The target is a DNA mimic protein DMP19 C-terminal domain-containing protein from Bacteria candidate phyla. Its site is a mostly helical surface where acidic and polar side chains surround a hydrophobic patch.

Target sequence: MKQLIDFQNEWEILAEKGMADYSALTSDERVWFNCHSLMEQADSGIISFYYNESADHVNDTIEDLGKIKFNEPVELLKKINSLFPGGIVPDIEKRNEIINSWDSEEYNVMFEEIDDKFYAFKKQFAVKILDFIMDIGLAYSK

Starting minibinder, 66 residues: MIDLRELENEDIDPAAFASAVYRFLREGEKFSKKVRERLKSVLEANPDILNILKFRKKRLERVLSQ

This is the structural model for those sequences.
Amino acid sequence: MKQLIDFQNEWEILAEKGMADYSALTSDERVWFNCHSLMEQADSGIISFYYNESADHVNDTIEDLGKIKFNEPVELLKKINSLFPGGIVPDIEKRNEIINSWDSEEYNVMFEEIDDKFYAFKKQFAVKILDFIMDIGLAYSK
Amino acid sequence: MIDLRELENEDIDPAAFASAVYRFLREGEKFSKKVRERLKSVLEANPDILNILKFRKKRLERVLSQ
């Protein structure tokens, strides 16, 4: 039985491509890139994703999660995006300034709870990504 | 990726160390006295690691009192 870790080398090649030139990703490559990047970055807390360049494309990530039929992280990302007064901010420096202004206990509790959810479904996340990449042939049989 | 045994390696970048502690904490891990002492030092010496402390500081601080 294949597991997502069996394709780690292919992932590393894809990750380098996407980080160097996001627009060069095909639609299917983008789905793997965005979903896998979210899964990994959430390990350190979901706010890390929002501090990083990956959140410049968070609406693409929401769309791509839909393509792997995994809605639970979609709802969490939409909830976080709604905290931004005019919607999510693609400029990383402005986005970081807004996040830095969030300093209430209410935010702390909310993000701790969201982090627990990302932890609880991480294994399901990996299965959803694997199913997608096997389905479309990006992860060739070894 | 930093594994649990690597947490005692003093060469790990302070922000990477704190991120790894946060990850293992969510997995229910208990930490050695050496790791807890290092975490205290990292938090005291690096008040500007905002990205790792944002919304995660209270959980990290609970590790100090294990």

Every structure and binding outcome here is a computed prediction, and none comes from an experiment.

At the start, binder helix 2 sets Tyr22, Arg23, Arg26 and Glu27 near target Asp43, Ser44, Asp115 and Tyr119. On binder helix 4, Phe55 rests among target Ile47, Trp102, Tyr107 and Phe111, while binder Lys58, Arg59 and Arg62 form salt bridges with target Glu105, Asp116 and Glu112, respectively. Each candidate is made from the running best and replaces it only if predicted to bind better.

Do p.Ser19Gly, p.Lys34Ser and p.Ile52Arg strengthen the binder's hold on the target? No, predicted binding gets weaker. Binder Ser19 only grazes target Ser44, and the other two positions have no steady contact to lose. The candidate cannot be placed reliably on the target, so contacts leave the decline unexplained.

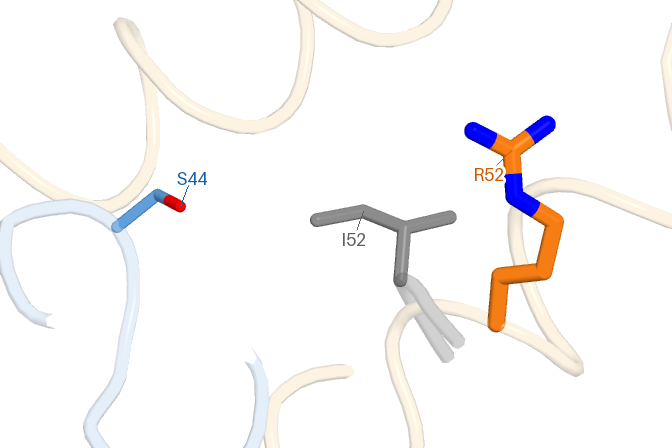
Edit p.Ile52Arg near target Ser44, with the old side chain gray, the new one orange and the target blue. Dashes in these pictures mark polar contacts in a single prediction; some don't hold up in repeat predictions, and the text doesn't count them.

Would you expect p.Ile52Arg with p.Arg56Gln to loosen the hold? Yes, the modelled hold loosens. Binder Arg56 hydrogen-bonds to target Ser48 and the backbone of Ser44. A shorter, neutral glutamine may not span both, although the candidate's position is uncertain.

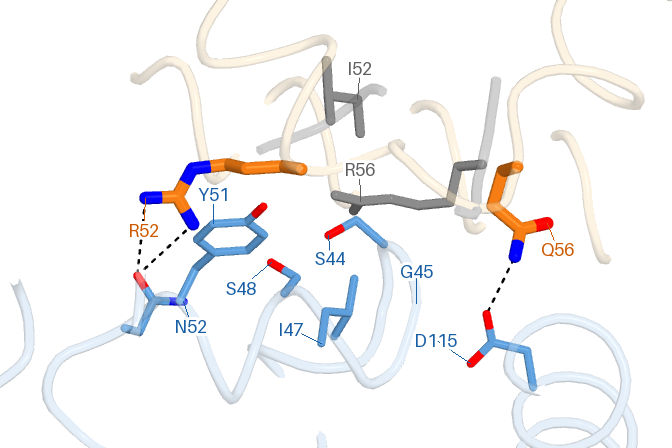
Edits p.Arg56Gln and p.Ile52Arg with target Ser44, Ser48, Tyr51 and Asn52.

Does a candidate with p.Ala45Asn, p.Arg56Gln and p.Lys58Arg bind less or more avidly than the running best? Less avidly, by prediction. Binder Ala45 has no steady partner, but Arg56's hydrogen bonds are again at stake, as is Lys58's salt bridge to target Glu105. No dependable structure shows which survive.

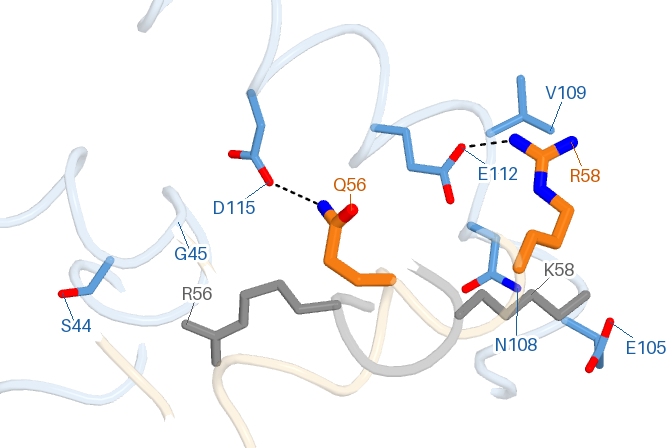
Edits p.Arg56Gln and p.Lys58Arg with target Ser44, Glu105 and Glu112.

Do p.Ile52Arg and p.Lys54Gln strengthen the hold? No, computed binding gets far weaker, with no clear docking position. Binder Lys54 hydrogen-bonds to the backbone of target Ile99, Asn100 and Trp102. Carbonyls at a helix end suit a positive charge, which glutamine may fail to make up for in this setting.

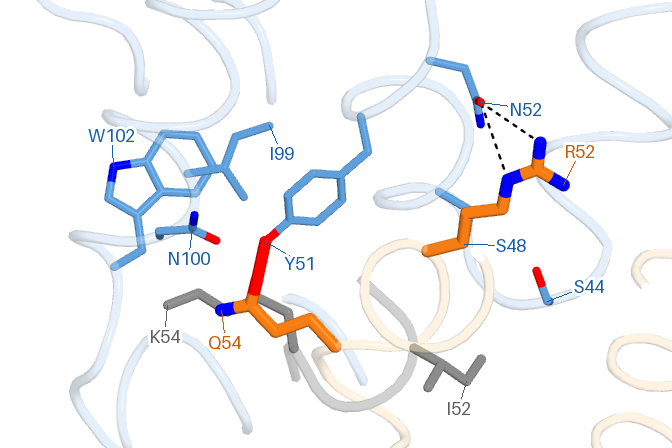
Edits p.Lys54Gln and p.Ile52Arg with target Tyr51, Ile99, Asn100 and Trp102.

Would you expect p.Arg26Gln, p.Glu27Thr and p.Ile52Val to loosen the hold? Yes, it is predicted to loosen greatly. Binder Arg26 bonds to the backbone of target Ala42, Asp43 and Asp115, and joins its neighbour Glu27 against target Tyr119. The new arrangement is unresolved, but shorter side chains plausibly weaken this helix 2 anchor.

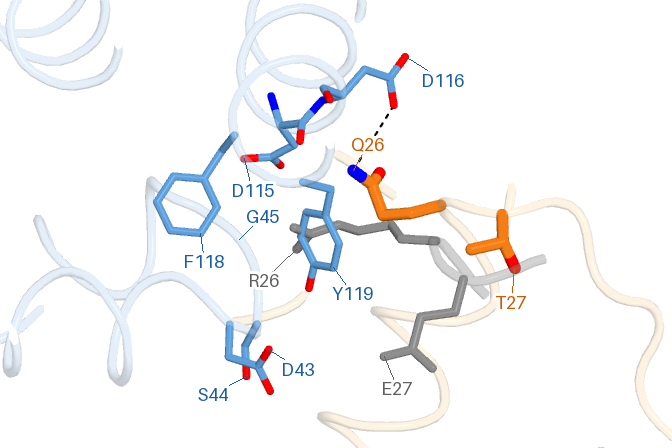
Edits p.Arg26Gln and p.Glu27Thr with target Asp43, Asp115 and Tyr119.

Can you tell whether p.Asn51Gln, p.Ile52Arg and p.Arg56Gln make the design bind less or more avidly? Far more avidly, in the prediction, and all three are carried forward. Binder Asn51 only brushes target Tyr51, whereas the longer glutamine hydrogen-bonds to target Asn100. Binder Arg52 now lies against target Tyr51 and bonds to target Asn52, and binder Gln56 keeps the backbone bond to target Ser44.

The latter two edits fare poorly as a pair, so p.Asn51Gln makes the difference in their company. Its extra reach perhaps settles helix 4 where they can be useful.

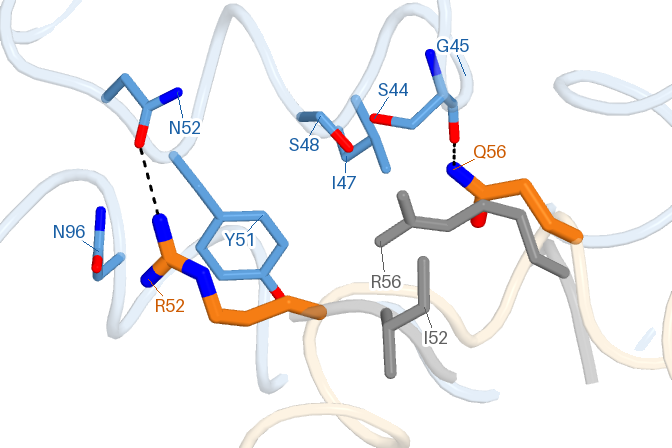
Edits p.Arg56Gln and p.Ile52Arg with target Ser44, Gly45, Tyr51 and Asn52.

Do p.Ser19Ala, p.Arg52Ile and p.Gln56Arg strengthen the new running best? No, predicted binding gets far weaker and the placement becomes doubtful. Isoleucine cannot make binder Arg52's hydrogen bond to target Asn52. Binder Gln51 remains, suggesting that it needs its companions, though the alanine clouds the comparison.

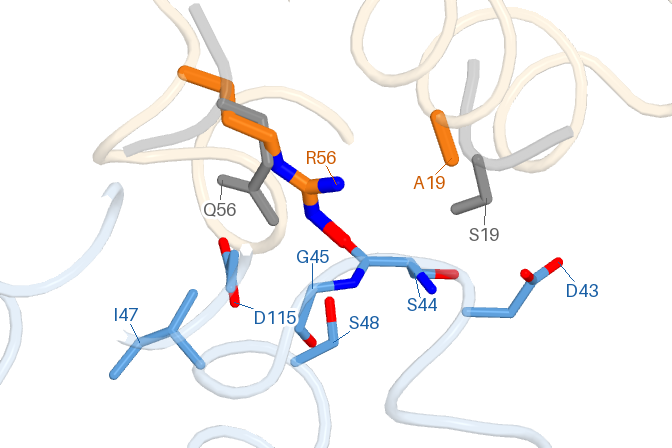
Edits p.Gln56Arg and p.Ser19Ala with target Asp43, Ser44 and Ser48.

Would you expect p.Ser19Arg and p.Lys54Tyr to loosen the hold? Yes, the computed hold loosens sharply. Tyrosine removes the charged tip that binder Lys54 offers the target backbone, and arginine adds bulk near target Ser44. Either could hurt, and there is no trustworthy pose to consult.

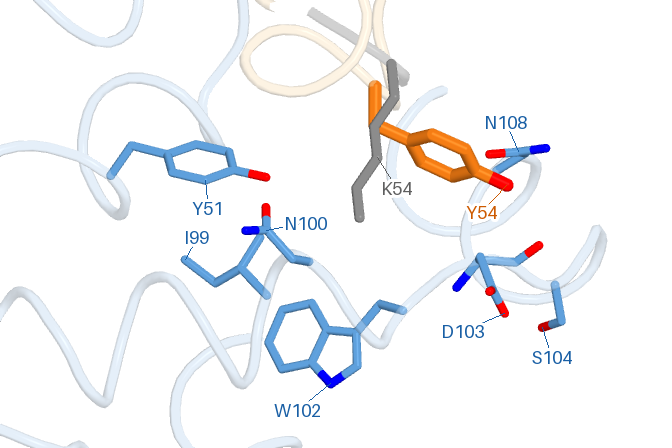
Edit p.Lys54Tyr, laid onto the earlier design's pose, with target Ile99, Asn100 and Trp102.

With p.Ser19Ala, p.Arg23Lys and p.Phe55Trp, does the candidate bind less or more avidly? Far less avidly, as modelled, and without a settled position. Tryptophan may be too large for binder Phe55's place among target Ile47, Trp102 and Phe111. Lysine could also disturb the salt bridge that binder Arg23 now makes with target Asp43.

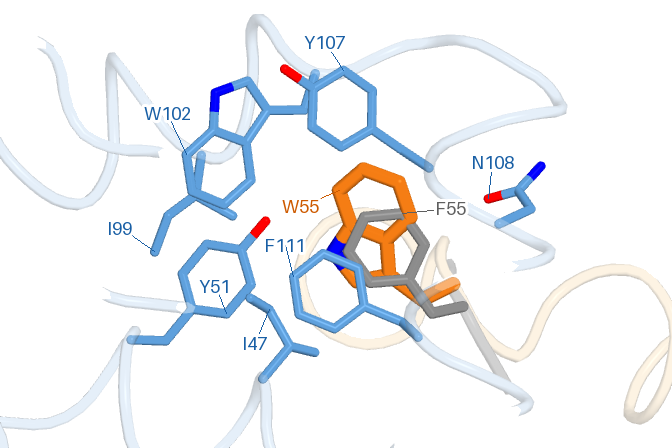
Edit p.Phe55Trp with target Ile47, Trp102, Tyr107 and Phe111.

Do p.Arg52Gly, p.Lys54Arg and p.Lys58Arg strengthen the hold? No, predicted binding falls steeply. Glycine removes the side chain that meets target Tyr51 and Asn52 and may destabilize binder helix 4. The lysine replacements keep their charge but change shape, with effects that the uncertain complex cannot reveal.

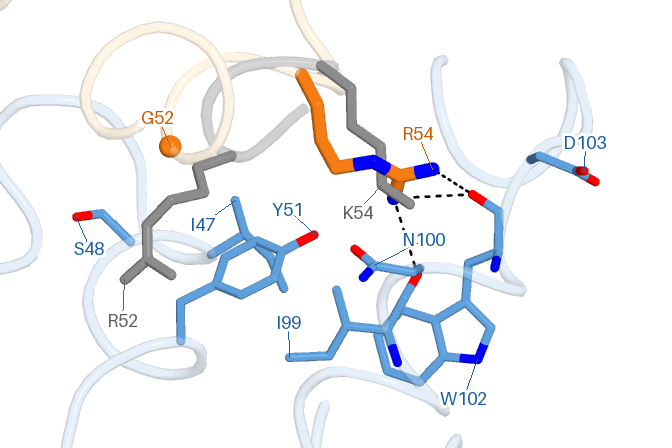
Edits p.Lys54Arg and p.Arg52Gly with target Tyr51, Ile99 and Asn100.

Would you expect p.Arg23Ile, p.Leu53Arg and p.Gln56Met to loosen the hold? Yes, the modelled hold is much looser, and no convincing pose emerges. Isoleucine cannot form a salt bridge with target Asp43, nor can methionine's side chain donate a hydrogen bond to target Ser44. Binder position 53, at the interface's fringe, also acquires a charge it may not tolerate.

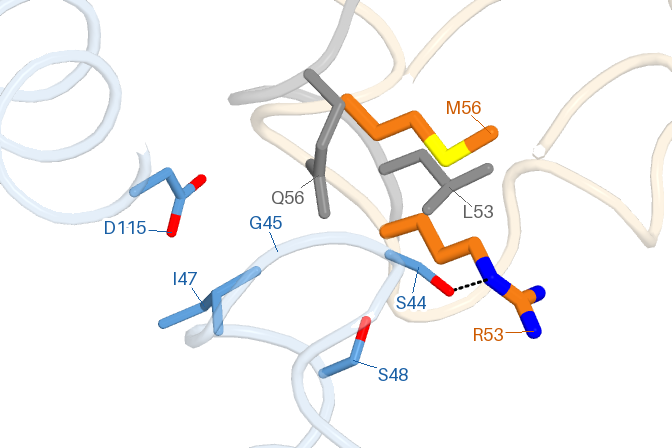
Edits p.Gln56Met and p.Leu53Arg with target Ser44, Gly45 and Ser48.

Would you say p.Arg23Tyr, p.Leu25Ser and p.Lys54Gln make the design bind less or more avidly? More avidly, by prediction, and this becomes the running best. Binder Tyr23 trades a salt bridge for ring packing against target Asp43 and Tyr119. Binder Gln54 exchanges lysine's backbone bonds for hydrogen bonds to target Tyr51 and Asn100, while binder Gln51 loses its own bond to that asparagine. Binder position 25 makes no steady contact either way.

Since p.Lys54Gln also appears in a much poorer candidate, its value may depend on its neighbours, or the other edits may supply the gain.

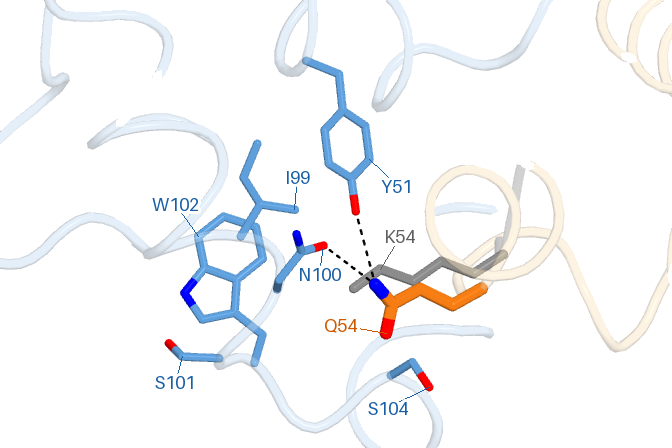
Edit p.Lys54Gln with target Tyr51, Asn100 and Ser104.

Do p.Arg26Lys, p.Gln56Glu and p.Lys58Tyr strengthen the hold? No, computed binding gets far weaker, leaving the geometry unclear. Glutamate cannot donate binder Gln56's hydrogen bond to target Ser44, and tyrosine replaces a lysine resting on target Asn108. Both shift the binder's charge in the negative direction, probably a poor match for this acidic site. Binder Arg26's salt bridge to target Asp115 may suffer too.

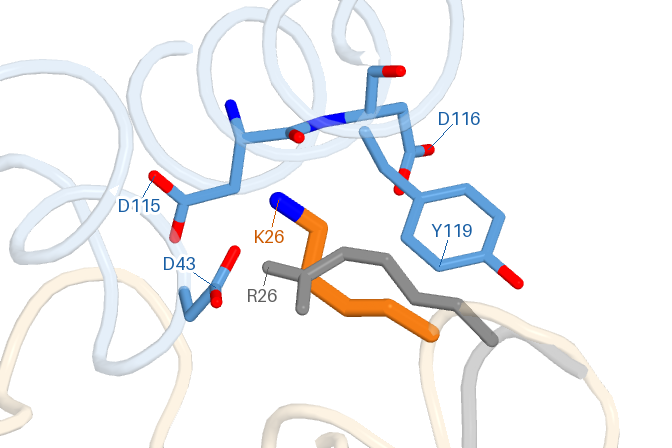
Edit p.Arg26Lys, laid onto the earlier design's pose, with target Asp115, Asp116 and Tyr119.

Would you expect p.Gln51Leu, p.Lys57Leu and p.Arg59Lys to loosen the hold? Yes, the predicted loss is large. Binder Arg59 bridges target Glu112 and Asp116, but lysine holds neither, suggesting that reach and shape matter as well as charge. Binder Leu51 still touches target Asn100, though binder Gln54 loses its hydrogen bond there. Position 57 has little contact to give up.

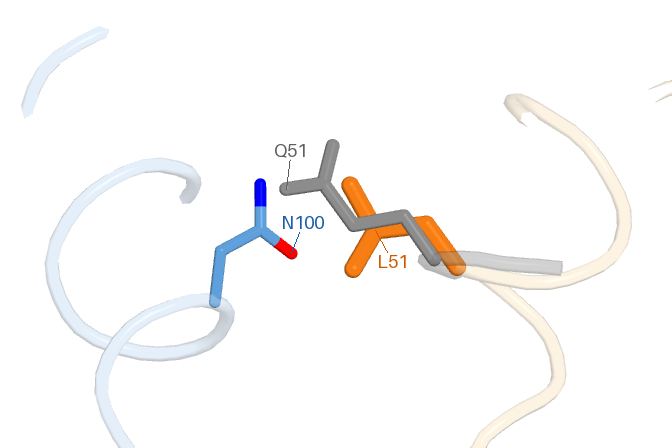
Edit p.Gln51Leu beside target Asn100.

Does the candidate with p.Ser19Gly and p.Leu53Phe bind less or more avidly? More avidly, as computed, and both edits are kept. Binder Ser19 by now rests on target Ser44, which Gly19 and Phe53 merely skim, and binder Tyr23 gains contact with target Lys122. Removing a side chain might let helix 2 settle differently, but the contacts explain little, and the same glycine appears in an earlier losing candidate.

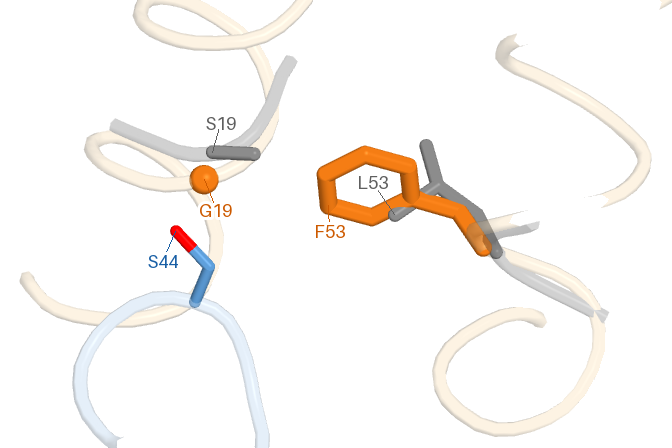
Edits p.Ser19Gly and p.Leu53Phe near target Ser44.

Do p.Ile2Leu and p.Lys58Arg strengthen the hold? No, predicted binding stays roughly where it was, and neither is kept. Binder Arg58 stays against target Asn108, reaches target Val109 and adds a salt bridge to target Glu112. The loss of binder Phe55's backbone hydrogen bond to target Asn108 may offset this. Binder position 2 has no steady partner before or after.

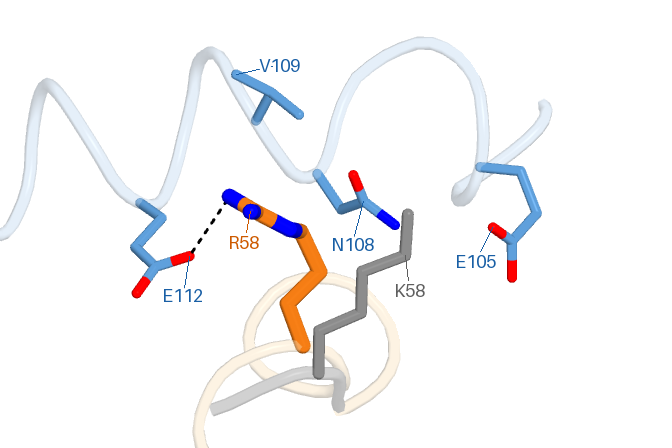
Edit p.Lys58Arg with target Asn108, Val109 and Glu112.

Would you expect p.Gln51Leu and p.Lys57Ala to loosen the hold? Yes, the modelled hold loosens greatly, even with binder Arg59 intact. Leucine still meets target Asn100, but binder Tyr22 and Tyr23 lose their packing on target Asp115 and Lys122, respectively. A nonpolar side chain facing a polar amide is a plausible cause, yet both Leu51 candidates also remove binder Lys57, whose charge could matter despite its faint contact.

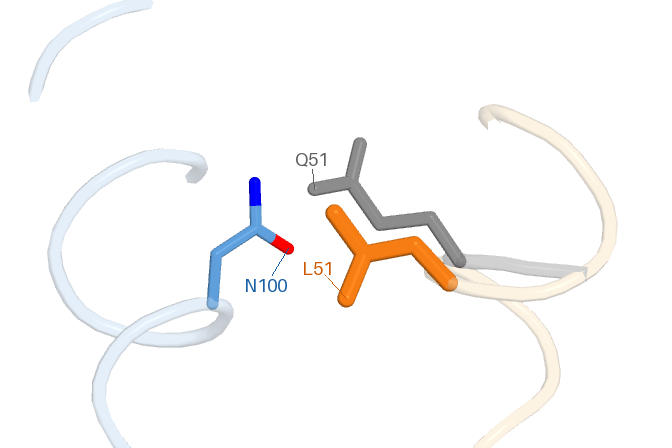
Edit p.Gln51Leu with target Asn100.

Can you tell whether p.Tyr23Phe, p.Gln56Ser and p.Arg62Gly make the design bind less or more avidly? Far less avidly, by prediction, with no reliable placement. Glycine removes binder Arg62's salt bridge to target Glu112, serine may fall short of target Ser44, and phenylalanine lacks a hydroxyl that could suit the charged target residues Asp43 and Lys122.

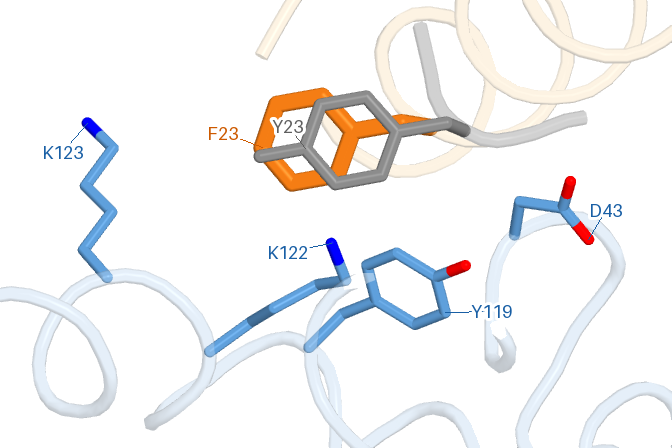
Edit p.Tyr23Phe with target Asp43, Tyr119 and Lys122.

Do p.Arg26Lys, p.Glu27Gln and p.Arg52Met strengthen the hold? No, computed binding gets weaker. Binder Lys26 forms salt bridges with target Glu112 and Asp116, but binder Arg59 loses its bridge to the latter, perhaps through competition. Binder Gln27 and Met52 also give up their predecessors' hydrogen bonds to target Tyr119 and Asn52.

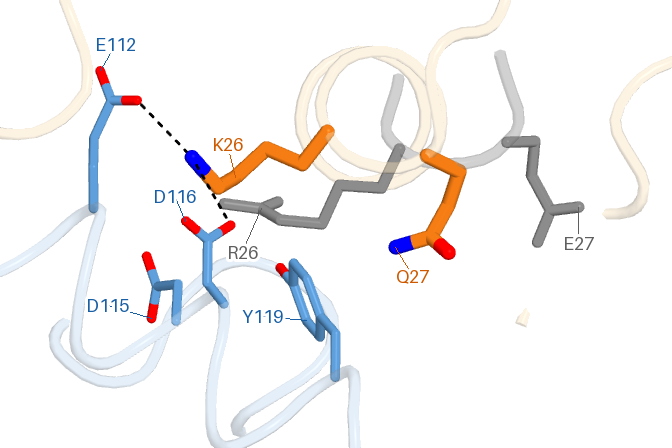
Edits p.Arg26Lys and p.Glu27Gln with target Glu112, Asp116 and Tyr119.

The overall best carries p.Ser19Gly, p.Arg23Tyr, p.Leu25Ser, p.Asn51Gln, p.Ile52Arg, p.Leu53Phe, p.Lys54Gln and p.Arg56Gln. It is predicted to bind far better than the start, with a confidently modelled interface.

Final sequence: MIDLRELENEDIDPAAFAGAVYYFSREGEKFSKKVRERLKSVLEANPDILQRFQFQKKRLERVLSQ

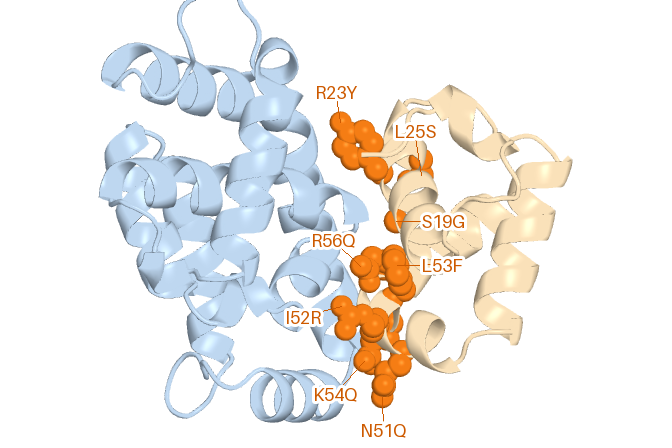
The whole final complex, with the target pale blue, the binder pale orange and side chains that differ from the start as orange spheres.

The predictions favor a binder whose helix 4 seats Phe55 in the target's hydrophobic patch and surrounds it with long polar side chains. Binder Gln51, Arg52 and Gln54 engage target Tyr51, Asn52 and Asn100, while binder Gln56 bonds to the backbone of target Ser44. Further along, binder Arg59 and Arg62 supply the charge and reach for target Glu112 and Asp116. On helix 2, the favored arrangement has aromatic Tyr22 and Tyr23 and charged Arg26 and Glu27 covering the target surface between Asp43 and Tyr119.

The predictions disfavor candidates that enlarge binder Phe55, put nonpolar residues at binder positions 51, 52 or 56, bring an acid to position 56, or shorten the interface arginines. These lessons come from grouped edits, so each substitution is best judged together with its neighbours.